# Substitutions in a nanobody against CHCHD7

The target is coiled-coil-helix-coiled-coil-helix domain-containing protein 7 (CHCHD7) from Pancrustacea.

Target sequence: MVDEKNPCLKEQNQSFHCLTENNYNRNACAGYFENYKRCKDFWNEVRVTRRREGIQPNLPPAEEREQIKRDLLNKSRSGTL

Starting nanobody, numbered sequentially along the chain: QVQLVESGGGLVQPGGSLRLSCAASGSISGMEIVGWYRQAPGEQRESVASMRNDSVIYYADSVKGRFTISRDNAKNTVALQMNSLKPEDTAVYYCHAFRFDDDGVKDYWGQGTQVTVSS

In silico complex, binder last:
Amino acid sequence: MVDEKNPCLKEQNQSFHCLTENNYNRNACAGYFENYKRCKDFWNEVRVTRRREGIQPNLPPAEEREQIKRDLLNKSRSGTL
Amino acid sequence: QVQLVESGGGLVQPGGSLRLSCAASGSISGMEIVGWYRQAPGEQRESVASMRNDSVIYYADSVKGRFTISRDNAKNTVALQMNSLKPEDTAVYYCHAFRFDDDGVKDYWGQGTQVTVSS
């Protein structure tokens, strides 16, 4: 259930792992919290775009997410050069 | 949103006990981690004890065996039982809660309660 609704579960777990490794010192883990936020921002943009285009579900099913990331990375690379 | 208010601090002699309580104005059942931090003058704030859901996940080495964290989700409270207090436990103690949210990590801090352990 959480994986279907939380596309950033890996980044969330990395943040928890950082806390356990650093005696729950929040400042030592700020980079992981920022990485979690970037992940959430990415998938929020995907949701918004799909809603605008009439595609349901707005949050892609878990099994489609890796391909969607690869497709968007490929588009970004063609614009980066 | 959620406000946290600590109580139970004060002056105590070495070897004594105190029980800190943290009352939340909103539900803490949705928080990923609840816990207690402390900060002595000139020091960085350090984690003392933490729970994830109903399980204790952390005690600082300096307090193991002497402090016990607990929570009561129905009463929206988090408590820290502090036994065998030492002068080095002197600090301001802060209640803390946090969760992962759609905007990132959300932290909630109390105002702090002073604990002074002195002869």
């Amino acid at each position: 259930m959480v994986d279907e609704k939380n596309p950033c579960l890996k980044e969330q777990n990395q943040s928890f792992h950082c806390l356990t490794e650093n005696n729950y010192n929040r400042n030592a883990c700020a980079g992981y919290f920022e990485n979690y936020k970037r992940c959430k921002d990415f998938w929020n943009e995907v949701r918004v775009t799909r809603r605008r285009e009439g595609i349901q579900p707005n949050l892609p099913p878990a099994e489609e997410r890796e391909q969607i990331k690869r497709d968007l990375l490929n588009k970004s690379r063609s614009g980066t050069l | 949103q959620v406000q946290l208010v600590e109580s139970g601090g004060g002056l105590v002699q070495p070897g004594g006990s105190l029980r800190l309580s943290c009352a939340a104005s909103g539900s803490i059942s949705g928080m990923e981690i609840v816990g207690w931090y402390r900060q002595a003058p000139g020091e960085q704030r350090e984690s003392v004890a933490s729970m994830r859901n109903d399980s204790v996940i952390y005690y600082a080495d300096s307090v193991k065996g002497r402090f016990t964290i607990s929570r009561d989700n129905a009463k929206n409270t988090v408590a820290l039982q502090m036994n065998s207090l030492k002068p080095e436990d002197t600090a301001v103690y802060y209640c803390h809660a946090f969760r992962f949210d759609d905007d990132g990590v959300k932290d909630y801090w109390g105002q702090g309660t002073q604990v002074t352990v002195s002869s």

Every structure and binding outcome here comes from computation, not measurement.

## Glu32Arg and Asp101Ile

Problem: What is the expected binding outcome of Glu32Arg with Asp101Ile?

Solution: Probably diminished binding. In CDR1, Arg32 rests against target Phe16 as glutamate does, and in CDR3, Ile101 keeps the backbone hydrogen bond to target Tyr36. However, framework Tyr37 and Ser47 lose their packing against target Arg26 and Tyr24, respectively, and binder Asp103 nears the like-charged target Asp41. The starting design remains the parent sequence, the best so far.

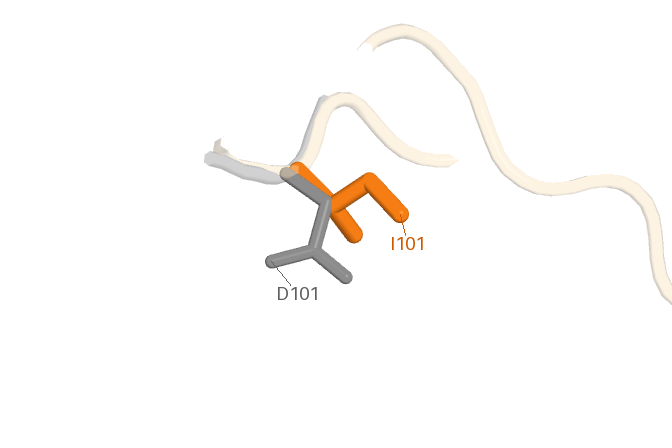
Asp101Ile, with the old side chain gray and the new one orange; target residues, blue in these close-ups, are too distant to appear. Each close-up shows one of several predicted models, with close polar atoms joined by dashes; the description keeps to bonds found in a majority of the models.

## Asp101Ile

Problem: Assess whether the Asp101Ile mutant is likely to gain or lose affinity.

Solution: Likely to lose affinity. The backbone bond to target Tyr36 fades to a grazing contact, and the same two framework contacts disappear, despite a new salt bridge from Asp103 to target Lys37. Aspartate may help hold the loop's shape. The parent sequence stays.

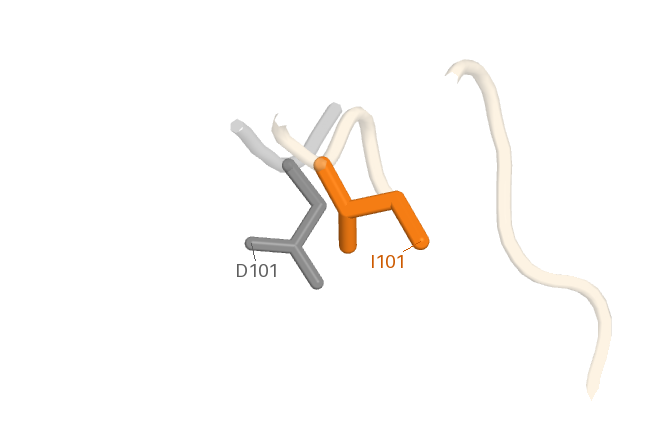
Asp101Ile, with no target residue near enough to draw.

## Asp102Gly

Problem: Gain, loss or no change from Asp102Gly?

Solution: A predicted loss. CDR3's Asp102 forms a salt bridge with target Lys40. Glycine offers a backbone hydrogen bond to target Asn44 instead, which apparently cannot replace the charge pair. Aspartate stays.

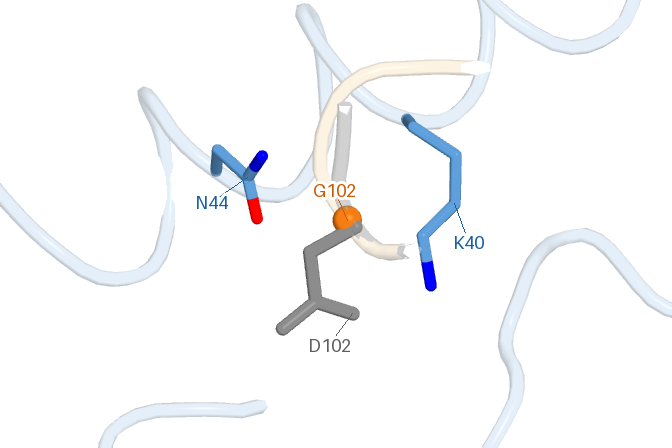
Asp102Gly beside target Lys40 and Asn44.

## Phe98Gly and Asp103Asn

Problem: Is binding better after Phe98Gly and Asp103Asn, or not?

Solution: Not. It is predicted to be far worse, with no reliable placement on the target. In the parent's CDR3, Phe98 lies against target Leu19, while Asp103 only brushes target Lys37. Removing the ring plausibly leaves a cavity, but the two effects cannot be separated. Both substitutions are dropped.

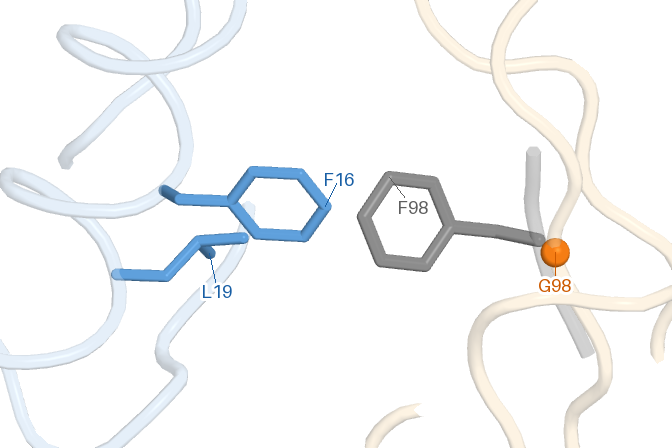
Phe98Gly in overlay, with target Phe16 and Leu19.

## Arg52Phe

Problem: Would Arg52Phe hurt how this binder sticks to the target?

Solution: Yes, it is predicted to hurt badly. CDR2's Arg52 lies against target Phe16, and the mutant has no trustworthy binding pose. Two aromatic rings might seem a natural match, but this site may need a flexible, positively charged chain. Arginine stays.

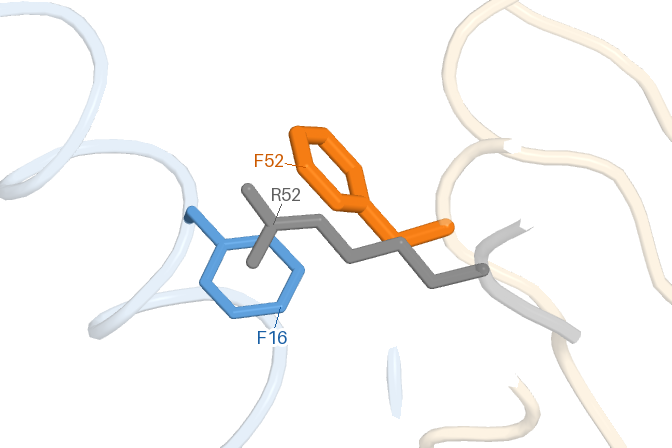
Arg52Phe beside target Phe16.

## Phe100Ser

Problem: Is binding preserved in the Phe100Ser mutant?

Solution: No, predicted binding is reduced. CDR3's Phe100 nestles among target Gln12, Ser15, Phe16 and Tyr36. Small, polar serine probably cannot fill that space, and the mutant's placement becomes uncertain. The ring is retained.

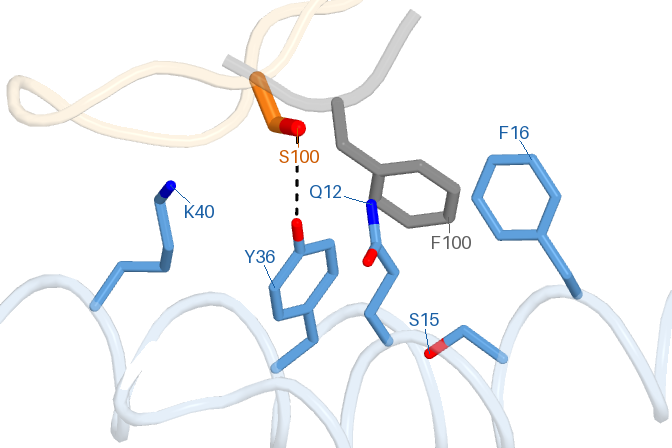
Phe100Ser among target Gln12, Ser15, Phe16, Tyr36 and Lys40.

## Arg52Lys

Problem: What is the expected binding outcome of Arg52Lys?

Solution: Probably unchanged binding. Lysine preserves the contact with target Phe16, while binder Asp107 replaces Tyr37 in packing against target Arg26. Lysine shares arginine's flexibility and charge, which may explain why it is tolerated where phenylalanine is not. With no gain, the parent sequence stands.

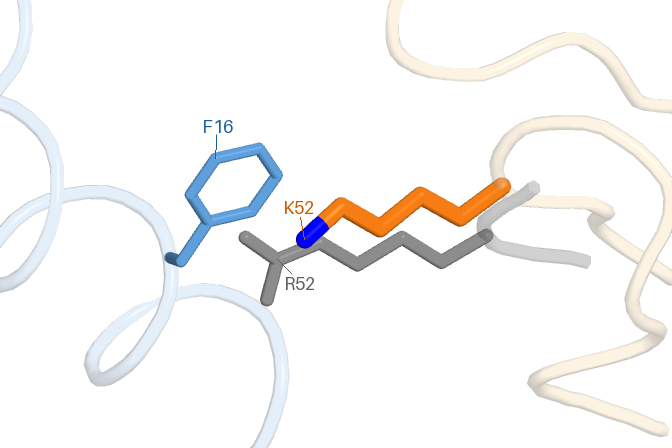
Arg52Lys beside target Phe16.

## Glu32Asn and Asp103Trp

Problem: Assess whether Glu32Asn with Asp103Trp is likely to gain or lose affinity.

Solution: Likely to gain affinity. Asn32 still meets target Phe16, and Trp103, like aspartate, only skims target Lys37. Neighboring Asp102 adds packing against target Lys40 and a backbone hydrogen bond to target Asn44. The loop may sit better, though neither substitution can be credited alone. This mutant becomes the parent sequence.

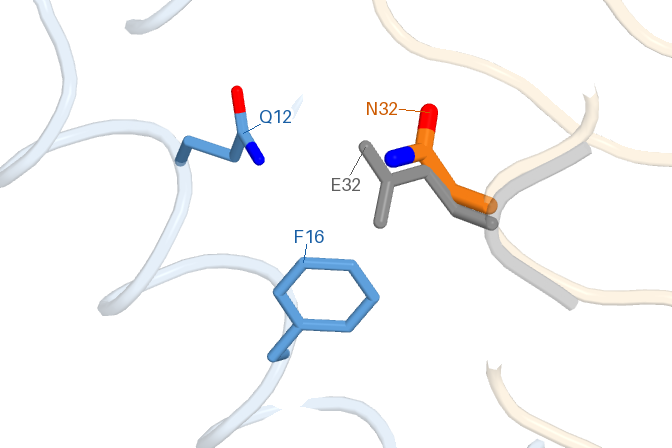
Glu32Asn near target Gln12 and Phe16.

## Phe100His and Asp102Ser

Problem: Gain, loss or no change from Phe100His with Asp102Ser?

Solution: A large predicted loss, and no dependable pose. Histidine puts a smaller, more polar ring where Phe100 fits between target Phe16 and Tyr36, and serine cannot form the salt bridge to target Lys40. Either could contribute, and neither is kept.

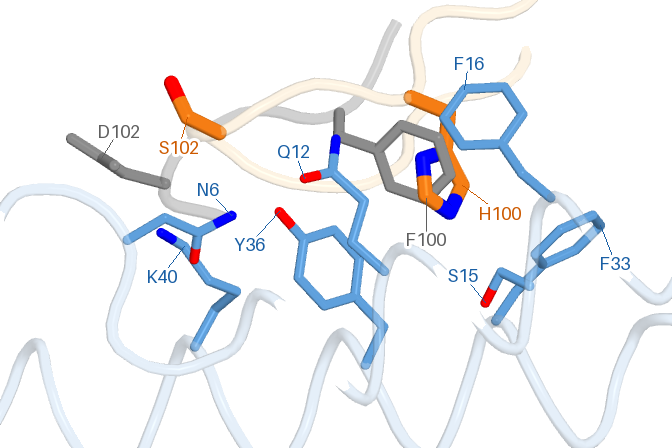
Phe100His and Asp102Ser, with target residues including Phe16, Tyr36 and Lys40.

## Ile33Leu and Tyr58Ile

Problem: Is binding better after Ile33Leu and Tyr58Ile, or not?

Solution: Not. It is predicted to be worse. Both positions still touch target Tyr24, but CDR1's residue 33 loses target Phe16 and CDR2's residue 58 loses target Asn23. Binder Ser50 also replaces Ile57 against target Tyr24. Shape and reach seem to matter beyond hydrophobicity alone. The parent sequence stays.

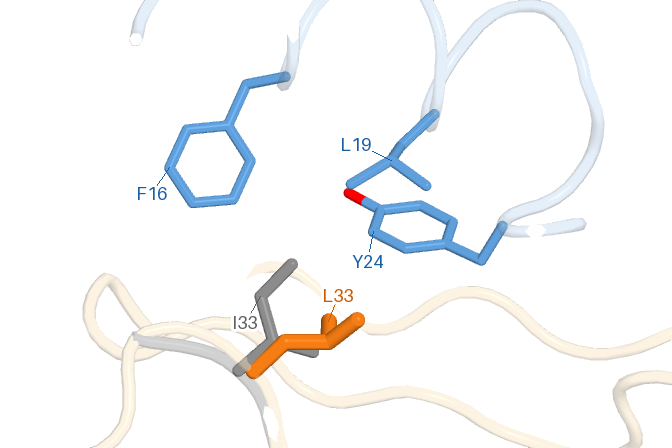
Ile33Leu near target Phe16, Leu19 and Tyr24.

## Arg52Leu and Gly104Tyr

Problem: Would Arg52Leu with Gly104Tyr hurt how this binder sticks?

Solution: Yes, severely in the prediction, which finds no convincing pose. Leucine removes the positive charge beside target Phe16. CDR3's Gly104 only grazes target Tyr36 and Lys37, but a bulky tyrosine could crowd them or distort the loop. Both substitutions are discarded.

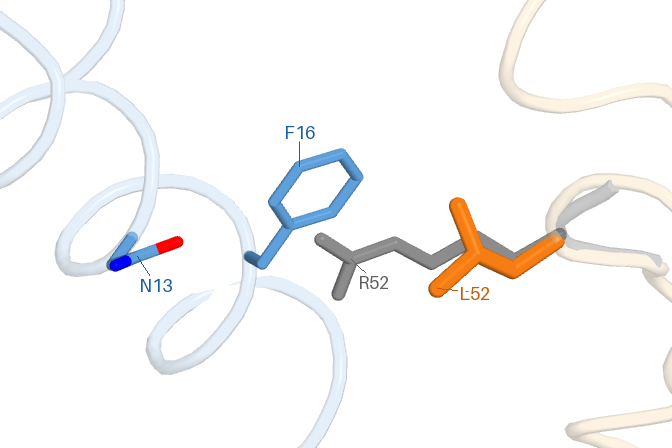
Arg52Leu in overlay, with target Asn13 and Phe16.

## Arg52Leu and Tyr58Val

Problem: Is binding preserved with Arg52Leu and Tyr58Val?

Solution: No, it is expected to fall sharply, and the pose is again unresolved. Besides losing arginine against target Phe16, the mutant trades the ring that covers target Asn23 and Tyr24 for a short valine. Leucine is common to both recent losses, but is never tested alone. The parent sequence holds.

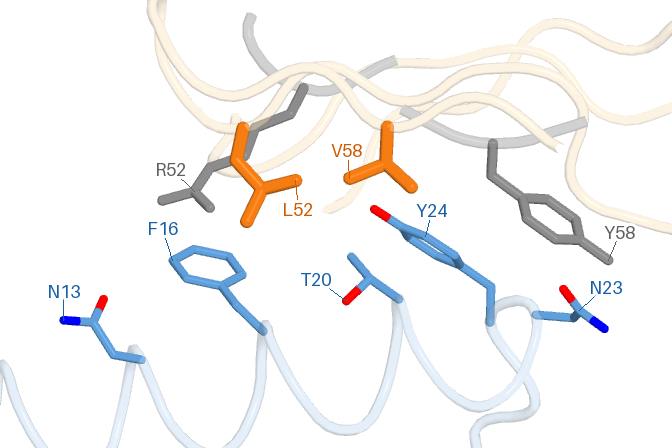
Arg52Leu and Tyr58Val, with target Asn13, Phe16, Thr20, Asn23 and Tyr24.

## Asp102Ile and Val105Ile

Problem: What is the expected binding outcome of Asp102Ile with Val105Ile?

Solution: Probably diminished binding. Ile102 keeps the packing against target Lys40 and the backbone bond to target Asn44, but forfeits the salt bridge. CDR3's Ile105 meets target Phe33 just as valine does. The missing charge is the likelier cause, given Asp102Gly. Neither substitution is adopted.

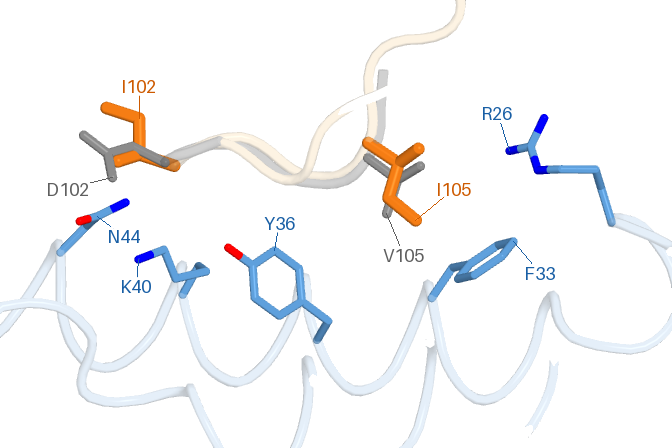
Asp102Ile and Val105Ile, with target residues including Phe33, Lys40 and Asn44.

## Ser55Gly

Problem: Assess whether the Ser55Gly mutant is likely to gain or lose affinity.

Solution: Likely to gain affinity. Neither residue at this CDR2 position touches the target consistently, though Ser50 takes over from Ile57 against target Tyr24. That exchange also occurs with Ile33Leu and Tyr58Ile, so the contacts do not explain the gain. Glycine may ease a turn in the loop. It joins the parent sequence.

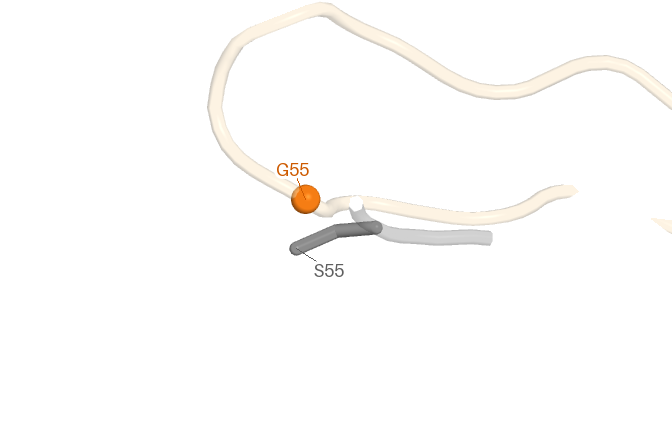
Ser55Gly, with no target residue within drawing range.

## Ile33Thr and Gly104Tyr

Problem: Gain, loss or no change from Ile33Thr with Gly104Tyr?

Solution: A steep predicted loss, with no credible placement. Ile33 spans target Phe16 and Tyr24, and threonine offers those rings less nonpolar surface. Tyr104 again adds bulk near target Tyr36 and Lys37. Either may be responsible, and both are dropped.

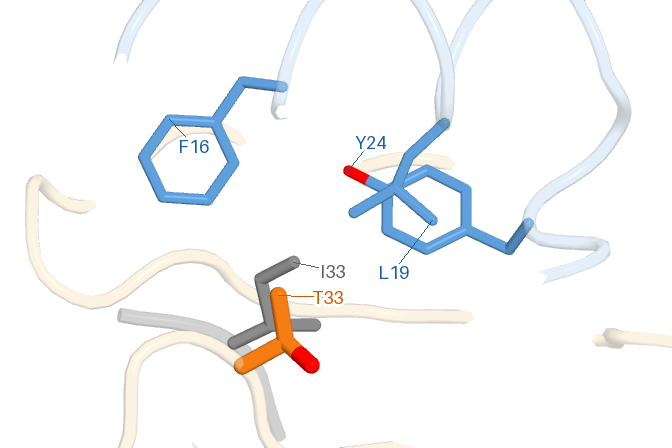
Ile33Thr near target Phe16, Leu19 and Tyr24.

## Tyr58Pro and Asp102Arg

Problem: Is binding better after Tyr58Pro and Asp102Arg, or not?

Solution: Not. Predicted binding is weaker. Pro58 keeps target Tyr24 but loses target Asn23. Arg102 retains only the backbone bond to target Asn44, and its positive charge is presumably unwelcome near target Lys40. New hydrogen bonds from Arg52 to target Thr20 and Tyr24 apparently fail to compensate. The parent sequence stays.

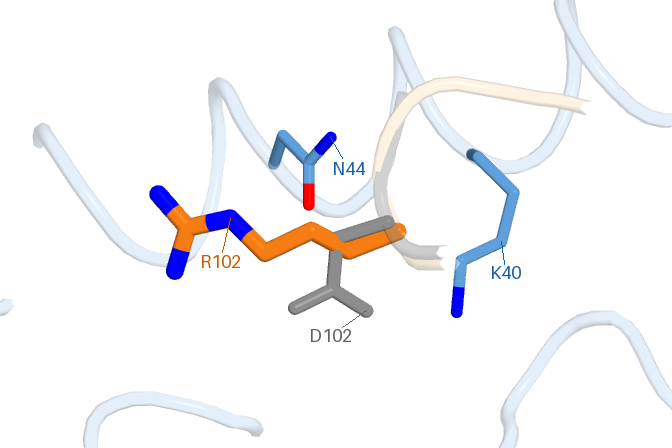
Asp102Arg beside target Lys40 and Asn44.

## Phe98Met and Asp107Glu

Problem: Would Phe98Met with Asp107Glu hurt how this binder sticks?

Solution: No, it should help, according to the prediction. In the current parent, Phe98 touches target Arg26 and Phe33; methionine keeps only Phe33. The longer Glu107 in CDR3 preserves the salt bridge to target Arg26 and also packs against it. Phe100 now reaches target Phe33, and Tyr58 hydrogen bonds to the backbone of target Asn23, although Asp102 loses its packing against target Lys40. The pair may fit more snugly, and both enter the parent sequence.

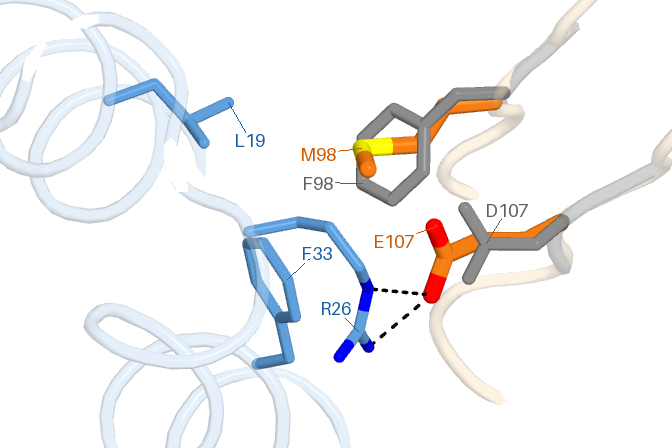
Phe98Met and Asp107Glu, with target Leu19, Arg26 and Phe33.

## Arg52Gly and Gly104Arg

Problem: Is binding preserved with Arg52Gly and Gly104Arg?

Solution: No, it is predicted to be greatly reduced, and the binder shifts. Gly52 gives up target Phe16 and only brushes target Tyr24, while Arg104 merely grazes target Asn6, Gln12 and Tyr36. Ile33 loses target Phe16, and Tyr37 and Ser47 lose target Tyr24. New framework hydrogen bonds to target Asn25, Arg26 and Asn27 seem a poor exchange. Neither substitution is kept.

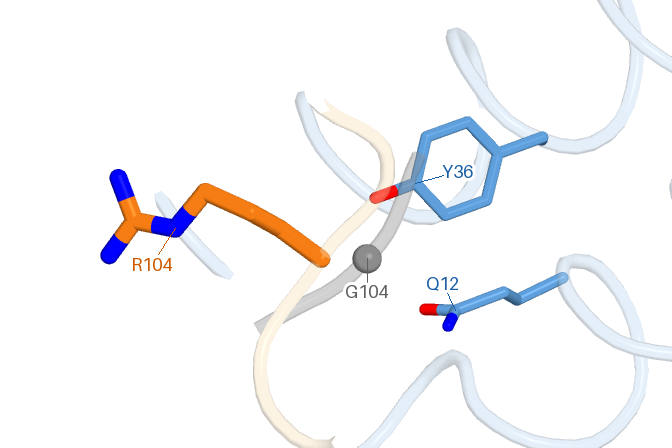
Gly104Arg in overlay, with target Gln12 and Tyr36.

## Asp101Glu and Glu107Asn

Problem: What is the expected binding outcome of Asp101Glu with Glu107Asn?

Solution: Probably much diminished binding, with no reliable pose. Neutral asparagine cannot maintain the salt bridge to target Arg26. Glutamate keeps the charge at 101, but its extra length might disturb the loop's backbone bond to target Tyr36. Their shares of the loss are unknown, and the parent sequence stands.

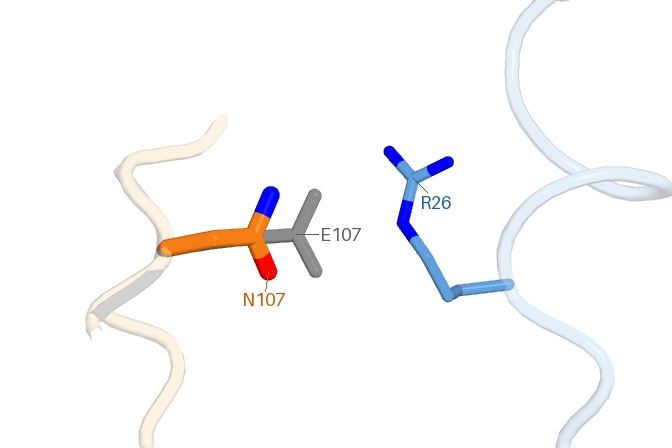
Glu107Asn in overlay, with target Arg26.

## What this target wants from a binder

The best design carries Glu32Asn, Ser55Gly, Phe98Met, Asp103Trp and Asp107Glu. It is predicted to bind far better than the starting nanobody, with a confidently modelled interface.

Final sequence: QVQLVESGGGLVQPGGSLRLSCAASGSISGMNIVGWYRQAPGEQRESVASMRNDGVIYYADSVKGRFTISRDNAKNTVALQMNSLKPEDTAVYYCHAMRFDDWGVKEYWGQGTQVTVSS

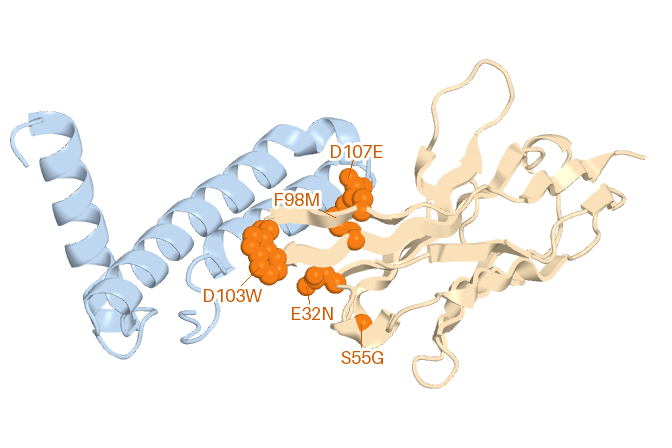
The final complex, with the target pale blue, the binder pale orange and the substituted side chains as orange spheres.

The predictions favor close packing against the target's aromatic residues. Phe100 supplies a large nonpolar ring among target Phe16, Phe33 and Tyr36, with Met98 and Val105 alongside. Ile33 spans target Phe16 and Tyr24, and Tyr58 covers target Asn23 and Tyr24. Framework Tyr37 and Ser47 also hold target Tyr24, while Tyr37 and Trp109 lie against target Arg26.

They also favor acidic side chains at 102 and 107, facing target Lys40 and Arg26, aspartate at 101, and arginine or lysine at 52 beside target Phe16. Glycine is preferred at 55, away from direct contact. Asn32 with Trp103, and Met98 with Glu107, are supported only as pairs.

The predictions argue against shrinking Phe100, removing the charge at 52 or 102, and putting isoleucine at 101. On the weaker evidence of double mutants, they also discourage replacing Ile33 or Tyr58, stripping the side chain from 98, neutralizing 107 and adding bulk at Gly104.